The target was a DUF1311 domain-containing protein from Pseudomonas. Its site was mostly helical, with an acidic stretch beside a more hydrophobic surface, and the binder was an antibody Fv. Every structure and binding effect described here was inferred by computation, and none was observed in an experiment.

Target sequence: MMALSGFTNERIPIVYRKASLILCLSCLPFLSQAADYDIKKYCAKVSESVGGSAQIELGCRDLEADAKAEIPAKNASPKILKYCDQVAKSVGGSYQILGGCIDQELEAQAQLDK

Starting design, numbered sequentially along each chain: VH: EVQLVQSGAEVKKPGASVKVSCKASGYTFTRYRIYWVRQAPGQGLEWIGEINIRRLKTNFNEKFKSRATLTVDTSTSTAYLELSSLRSEDTAVYYCARYRSEDYWGQGTLVTVSS VL: DIQMTQSPSSLSASVGDRVTITCKASQNIIFQLAWFQQKPGKAPKGLIYSAAFRDSGVPSRFSGSGSGTDFTLTISSLQPEDFATYYCQQRLVVPYTFGQGTKVEIK

Co-folded model of the target and the binder:
């Protein structure tokens, strides 16, 4: 089973793949073990996409900061991080999406290891 | 295994306070938020509030803000909800839950408020 | 407060049926939606977070989709253990309100 192709069809919803009208096909750097998303910029775009709201922007920043803090404890492999970084960047660089992708990849990997 | 184990059922009179505990195990307690939800008999779910343990920051449903207190004891990995000035309409099962990515719930604590 | 409206409020279905439950938010919540399952006398159980990611151990027959204001939970082939009440919850704006629930019953 090709893990990446299976996850794009079943675990990463069409809405995330289609929500970015500008699906950025830019090559994500093969590289850094740590994602480096700009939470302020991302959440400003989120707020703008819903008509501009300070409450939504502040809530977005809190949720993104919390998701960022949760990433190290997941102990994702470099391979999982590289794949999920691409997924998170497809929606503008979200730690919430990065974390969810990592969780699903870890569960799938655990099933494969049985 | 992630577990949230709550304190036992309580019977209270109107005007009293109740403090429900939620002991967490199987994960690093300070890395995740704990939130509280209640469910009156035969009714749906109502979000009460949450505590971000890392930041010691709380958010509340305005309906409860003047009466609810959320605290934690990191040495015992335990979260607490205290609700004061109880009324009969506060009769409900109270749940704690661990926020995200996966939500894990305590077993619930029935609080009965009656004369 | 953001109002979350589920449809239908109840439905009857048979084992093997495809079940679709919808959840509509009173304002844009982007992808900040979770789905929960609750059986009588039990605590809710997380199913879906961020509109579409399954919680650990949730069978693949459960899927979530949608963004903005309109969201769907789908059970592709209903099993006997899936008869329960399902709730959506928005997680963008405090208070993180729940829908009123959808009861799925045996036909």
């Amino acid at each position: 089973m090709m893990a990446l192709s299976g996850f794009t069809n079943e675990r990463i919803p069409i809405v995330y793949r289609k929500a970015s009208l500008i699906l950025c096909l830019s090559c994500l750097p093969f590289l850094s073990q740590a994602a480096d998303y700009d939470i302020k910029k991302y959440c400003a775009k989120v707020s703008e996409s819903v008509g501009g709201s300070a409450q939504i922007e502040l809530g977005c920043r809190d949720l993104e900061a919390d998701a960022k803090a949760e990433i190290p404890a997941k102990n994702a492999s470099p391979k999982i991080l590289k794949y999920c970084d691409q997924v998170a960047k497809s929606v503008g660089g979200s730690y919430q999406i990065l974390g969810g992708c990592i969780d699903q990849e870890l569960e799938a990997q655990a099933q494969l290891d049985k | 295994e992630v577990q949230l184990v709550q304190s036992g059922a309580e019977v209270k009179k109107p005007g009293a306070s109740v403090k429900v505990s939620c002991k967490a195990s199987g994960y690093t307690f300070t890395r995740y938020r704990i939130y509280w939800v209640r469910q009156a008999p035969g009714q749906g779910l109502e979000w009460i509030g949450e505590i971000n343990i890392r930041r010691l920051k709380t958010n509340f449903n305005e309906k409860f803000k003047s009466r609810a207190t959320l605290t934690v004891d990191t040495s015992t990995s335990t979260a607490y909800l205290e609700l004061s000035s109880l009324r009969s309409e506060d009769t409900a099962v109270y749940y704690c839950a661990r926020y995200r990515s996966e939500d894990y719930w305590g077993q619930g604590t029935l609080v009965t408020v009656s004369s | 407060d953001i109002q979350m409206t589920q449809s239908p409020s109840s439905l009857s279905a048979s084992v093997g049926d495809r079940v679709t439950i919808t959840c509509k938010a009173s304002q844009n919540i982007i992808f900040q939606l979770a789905w929960f399952q609750q059986k009588p006398g039990k605590a809710p159980k997380g199913l879906i977070y961020s509109a579409a990611f399954r919680d650990s151990g949730v069978p693949s027959r459960f899927s979530g989709s949608g963004s903005g204001t309109d969201f769907t939970l789908t059970i592709s082939s209903l099993q006997p253990e899936d008869f329960a009440t399902y709730y959506c919850q928005q997680r963008l704006v405090v208070p993180y309100t729940f829908g009123q629930g959808t009861k799925v019953e045996i036909k």

At the start, heavy-chain R33, R55, K57 and R100 formed salt bridges along the target's D62, D66 and E70. The light chain covered the target's V46, V50 and I56 and the surface from Q96 to Q104. Each variant was built on the working design, meaning the best so far, and compared with it.

In the heavy-chain R100→N/light-chain L92→F variant, the predicted bond with the target was stronger than in the starting design. The arginine had formed a salt bridge to target E70 and contacted L63 and A67, whereas asparagine only grazed D66 and E70. Phenylalanine kept the leucine's contact with target I56 and also reached V46 and V50, while heavy-chain R55 gained a salt bridge to target D62. Wider hydrophobic coverage may have helped, but neither substitution was tested alone. Both were carried forward.

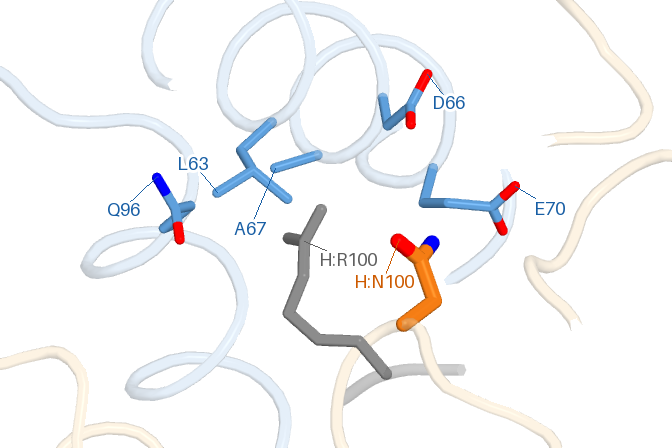
Heavy-chain R100→N near target L63, D66, A67 and E70, with the old side chain gray, the new one orange and target residues blue. Throughout, dashed lines are the polar contacts of just the one model drawn; a bond that most other predictions lack is treated as absent in the text.

With light-chain F53→Y, the binder was predicted to grip far worse. The phenylalanine had rested against target I97, G100, C101 and Q104, and with tyrosine the complex could not be modelled reliably. The added hydroxyl may have lacked room or a polar partner.

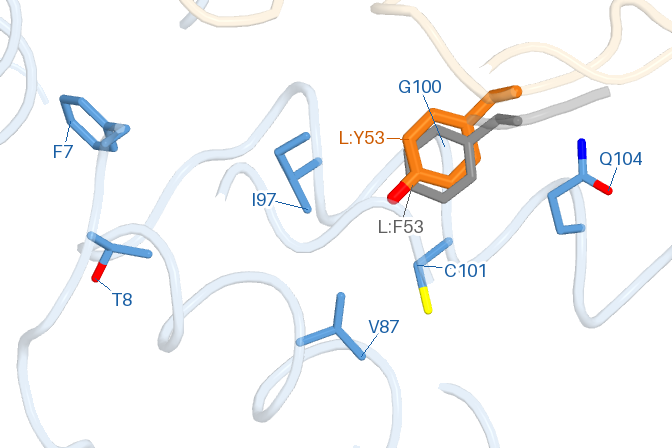
Light-chain F53→Y among target F7, I97, G100, C101 and Q104.

The computed affinity conferred by heavy-chain Y32→V/light-chain F92→Y trailed far behind that of the working design. Y32 had only brushed target E70, while F92 had covered V46, V50 and I56. No dependable binding arrangement emerged. A hydroxyl on that greasy patch could have been costly, but so could losing the heavy-chain ring.

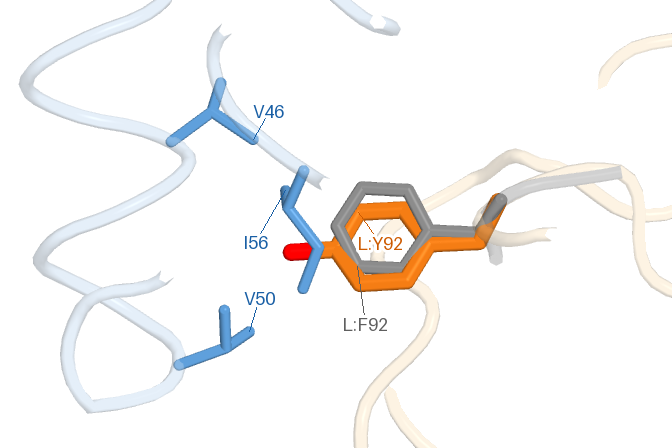
Light-chain F92→Y, overlaid on the earlier pose beside target V46, V50 and I56.

In the heavy-chain R31→K variant, the modelled bond was about as strong as in the working design. Arginine's salt bridge to target E70 became a glancing contact, suggesting that this pairing contributed little. R31 stayed.

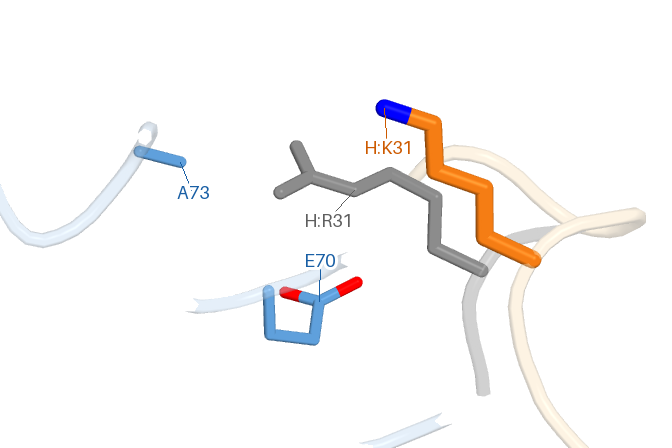
Heavy-chain R31→K near target E70 and A73.

With light-chain F53→L, the expected grip was much poorer. The ring's fit against target I97, G100, C101 and Q104 gave way to an uncertain placement. Hydrophobicity alone apparently wasn't enough: a flat ring can lie close against a helix at a glycine, which branched leucine does less well.

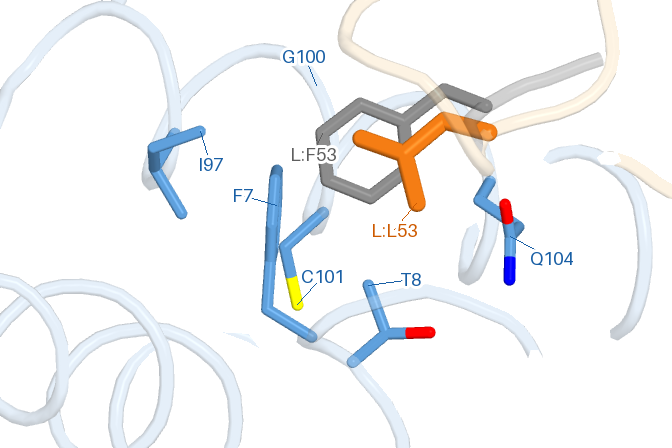
Light-chain F53→L, overlaid on the earlier pose near target I97, G100, C101 and Q104.

Predicted affinity with heavy-chain R55→N/light-chain F31→V fell far short of the working design's. R55 had formed salt bridges to target D62 and D66, while asparagine offered a hydrogen bond to D62. Valine met target V91 and I97, where phenylalanine had met Q96 and I97. The binder shifted, and despite new contacts elsewhere, heavy-chain K57 lost target D62 and light-chain N28 lost target V50. Either substitution could have been responsible.

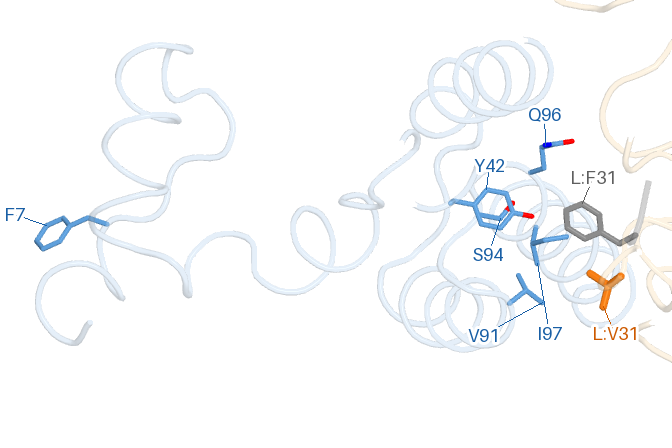
Light-chain F31→V near target V91, S94, Q96 and I97.

The light-chain F92→V variant had a weaker computed bond than the working design. Valine scarcely reached target I56 and left V46 and V50 behind. The binder also moved, bringing heavy-chain E102 near the like-charged target D103. This patch seemed to need a larger side chain.

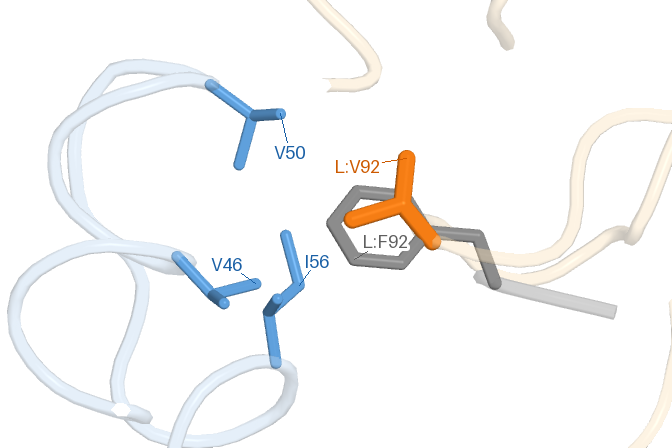
Light-chain F92→V facing target V46, V50 and I56.

With light-chain S50→R/F53→Y, the binder was expected to hold on far less well. S50 had skimmed target I97, which F53 also contacted, and the variant gave no trustworthy complex. Tyrosine alone had already produced such a result, so arginine's own effect remained unknown.

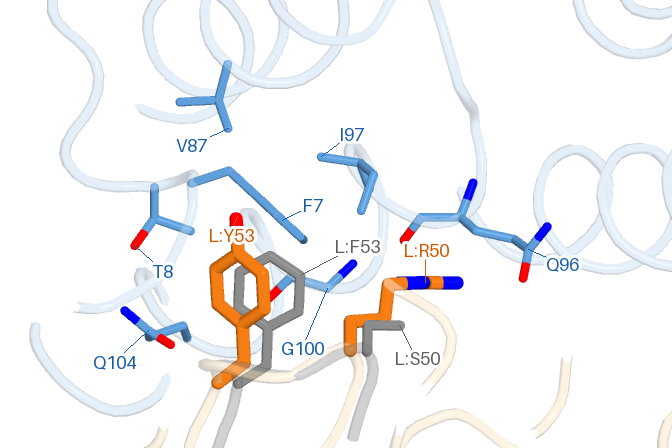
Light-chain S50→R/F53→Y, overlaid on the earlier pose near target F7, I97, G100 and Q104.

The modelled affinity conferred by heavy-chain R55→P trailed the working design's. Proline made no lasting contact in place of the salt bridges to target D62 and D66, and heavy-chain R54 lost its own bridge to D66. Removing the charge and constraining the loop probably both mattered.

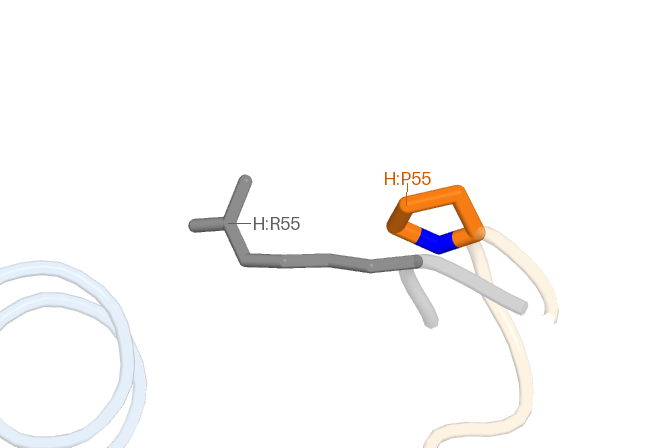
Heavy-chain R55→P, with the old binder overlaid on the new pose and no target residue close enough to draw.

In the light-chain S50→G variant, the predicted bond was far weaker, and the binder could not be placed with confidence. Serine's faint contact with target I97 doesn't explain so large a drop. Glycine may have loosened the loop carrying light-chain F53.

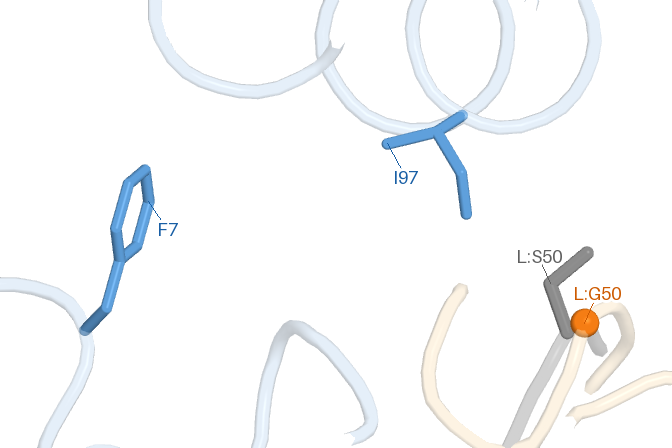
Light-chain S50→G near target F7 and I97.

With light-chain I30→G/V93→D, the binder was predicted to grip far better. Glycine gave up isoleucine's contact with target V46. Aspartate kept valine's contact with target I56 and added a hydrogen bond to Q55, whose amide suits a carboxylate partner. Light-chain F31 also reached target S94. The new bond and a freer loop were both plausible contributors, and the pair entered the working design together.

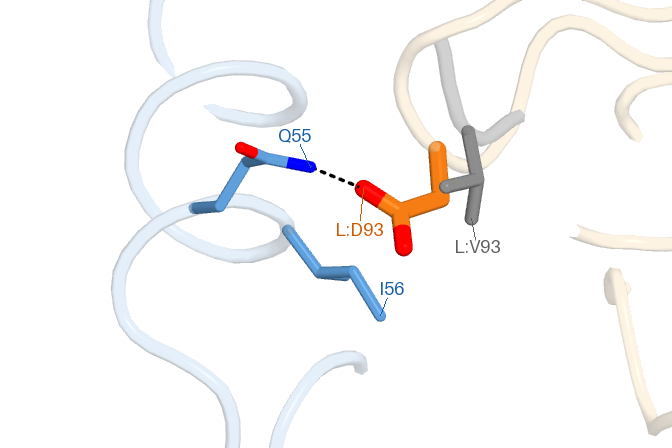
Light-chain V93→D beside target Q55 and I56.

The expected affinity with heavy-chain N52→R was far below the working design's. Asparagine had hydrogen-bonded to target D66, and arginine yielded no credible arrangement. Although its charge suited the acidic target, it may have been too bulky for a spot already ringed by basic heavy-chain residues.

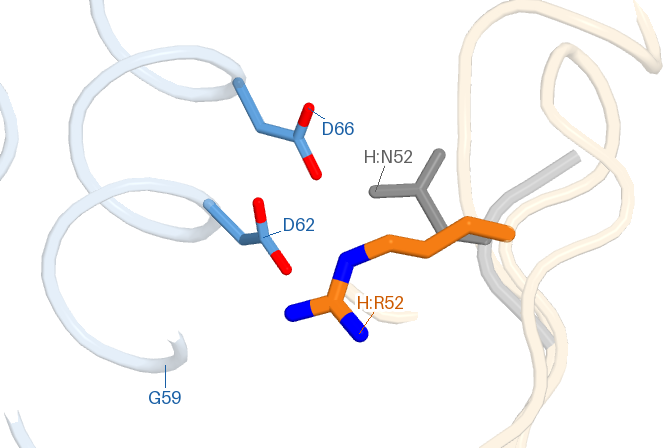
Heavy-chain N52→R, overlaid on the earlier pose near target G59, D62 and D66.

In the heavy-chain Y99→W variant, the computed bond was stronger than in the working design. Both rings lay against target L63, and heavy-chain R31 lost a hydrogen bond to the backbone of target A69. The contacts alone don't explain the gain, though the broader indole may have covered the leucine more fully. W99 was kept.

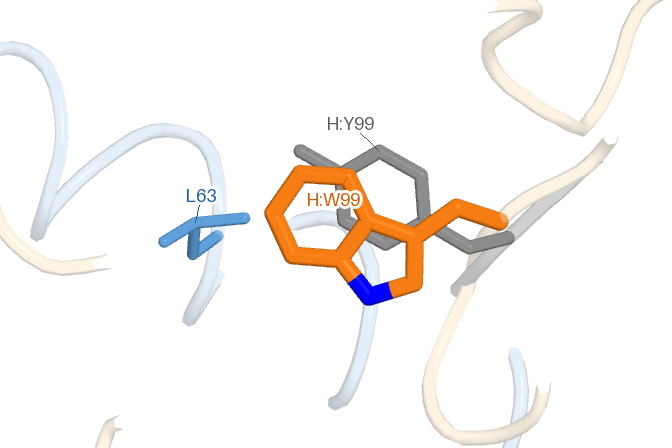
Heavy-chain Y99→W against target L63.

With heavy-chain R54→S/light-chain V94→I, the modelled grip was much worse. Serine lost arginine's salt bridge to target D66. Isoleucine preserved the backbone hydrogen bond to target Q55 and also leaned against that residue. The binder shifted, heavy-chain N52 let go of target D66, and heavy-chain E102 approached target D103. Weaker anchoring at D66 was a plausible cause, though the substitutions weren't separated.

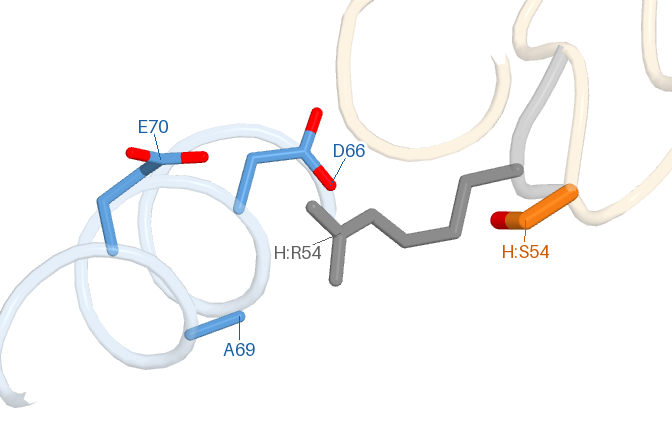
Heavy-chain R54→S near target D66, A69 and E70.

The predicted affinity conferred by light-chain G30→V/A52→V roughly equalled the working design's. Position 30 traded a marginal contact with target L4 for one with V46, and position 52 traded packing against target F7 for a light touch on Q104. Both looked peripheral, unless their effects cancelled, and neither substitution was kept.

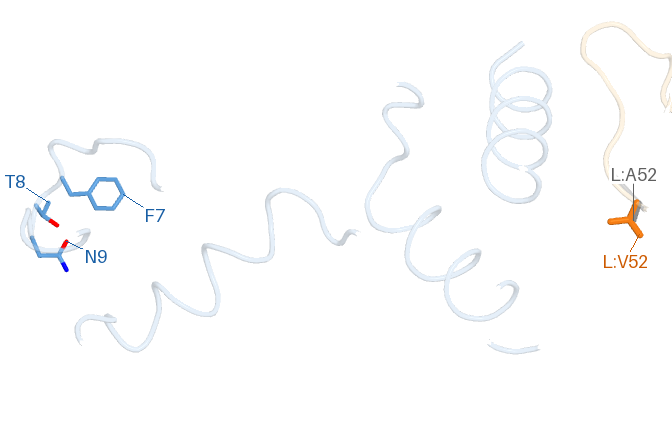
Light-chain A52→V near target F7, T8 and N9.

In the heavy-chain R54→D/light-chain F53→W variant, the expected bond was far weaker, with no reliable complex. Aspartate put a negative charge where arginine had paired with target D66. Tryptophan enlarged a ring that had nestled among target F7, I97, G100, C101 and Q104. Repulsion, crowding or both could have been at work.

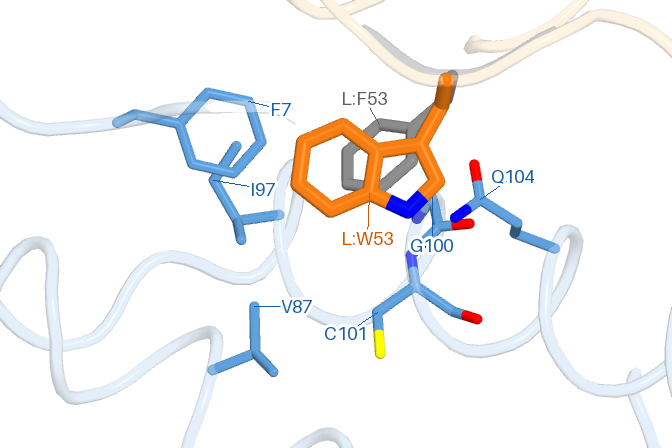
Light-chain F53→W, overlaid on the earlier pose among target F7, I97, G100, C101 and Q104.

With heavy-chain K57→Q/N100→P, the binder was computed to grip far worse. Glutamine did not replace lysine's salt bridge to target D62. Asparagine had grazed target D66, A67 and E70, whereas proline met E70, P72 and A73 in a different binding orientation. The lost charge and the stiffened loop could not be told apart.

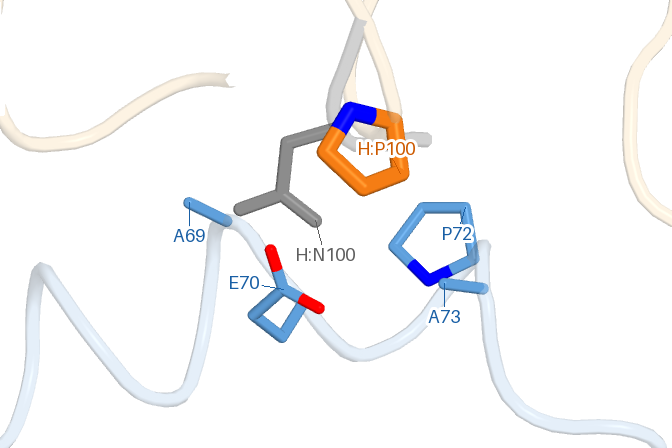
Heavy-chain N100→P near target A69, E70, P72 and A73, with the old binder overlaid on the new pose.

The best design overall carried heavy-chain Y99→W/R100→N and light-chain I30→G/L92→F/V93→D. It was predicted to bind far better than the start, with a confidently modelled interface.

Final design: VH: EVQLVQSGAEVKKPGASVKVSCKASGYTFTRYRIYWVRQAPGQGLEWIGEINIRRLKTNFNEKFKSRATLTVDTSTSTAYLELSSLRSEDTAVYYCARWNSEDYWGQGTLVTVSS VL: DIQMTQSPSSLSASVGDRVTITCKASQNIGFQLAWFQQKPGKAPKGLIYSAAFRDSGVPSRFSGSGSGTDFTLTISSLQPEDFATYYCQQRFDVPYTFGQGTKVEIK

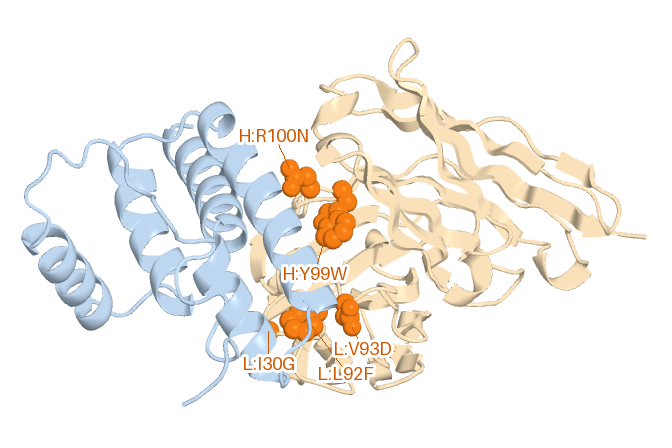
The final complex, with the target pale blue, the binder pale orange and side chains that differ from the start as orange spheres.

On the heavy chain, the predictions favored positive charge at R33, R54, R55 and K57 facing the target's D62 and D66, a compact hydrogen-bonding asparagine at 52, and tryptophan at 99 against target L63. Salt bridges to target E70 appeared dispensable.

On the light chain, they favored phenylalanine at 53 against the target helix around G100, with serine retained at 50, and phenylalanine at 92 across target V46, V50 and I56. Aspartate at 93, bonded to target Q55, was favored in combination with glycine at 30. F31 against target I97 and Y49 bonded to target D103 also remained, though neither was tested alone.

The clearest things to avoid, by these predictions, were tyrosine or leucine at light-chain 53, glycine at light-chain 50, a small side chain like valine at light-chain 92, arginine at heavy-chain 52 and proline at heavy-chain 55. Every variant that removed a positive charge facing target D62 or D66 also had lower predicted affinity, although most carried a second substitution.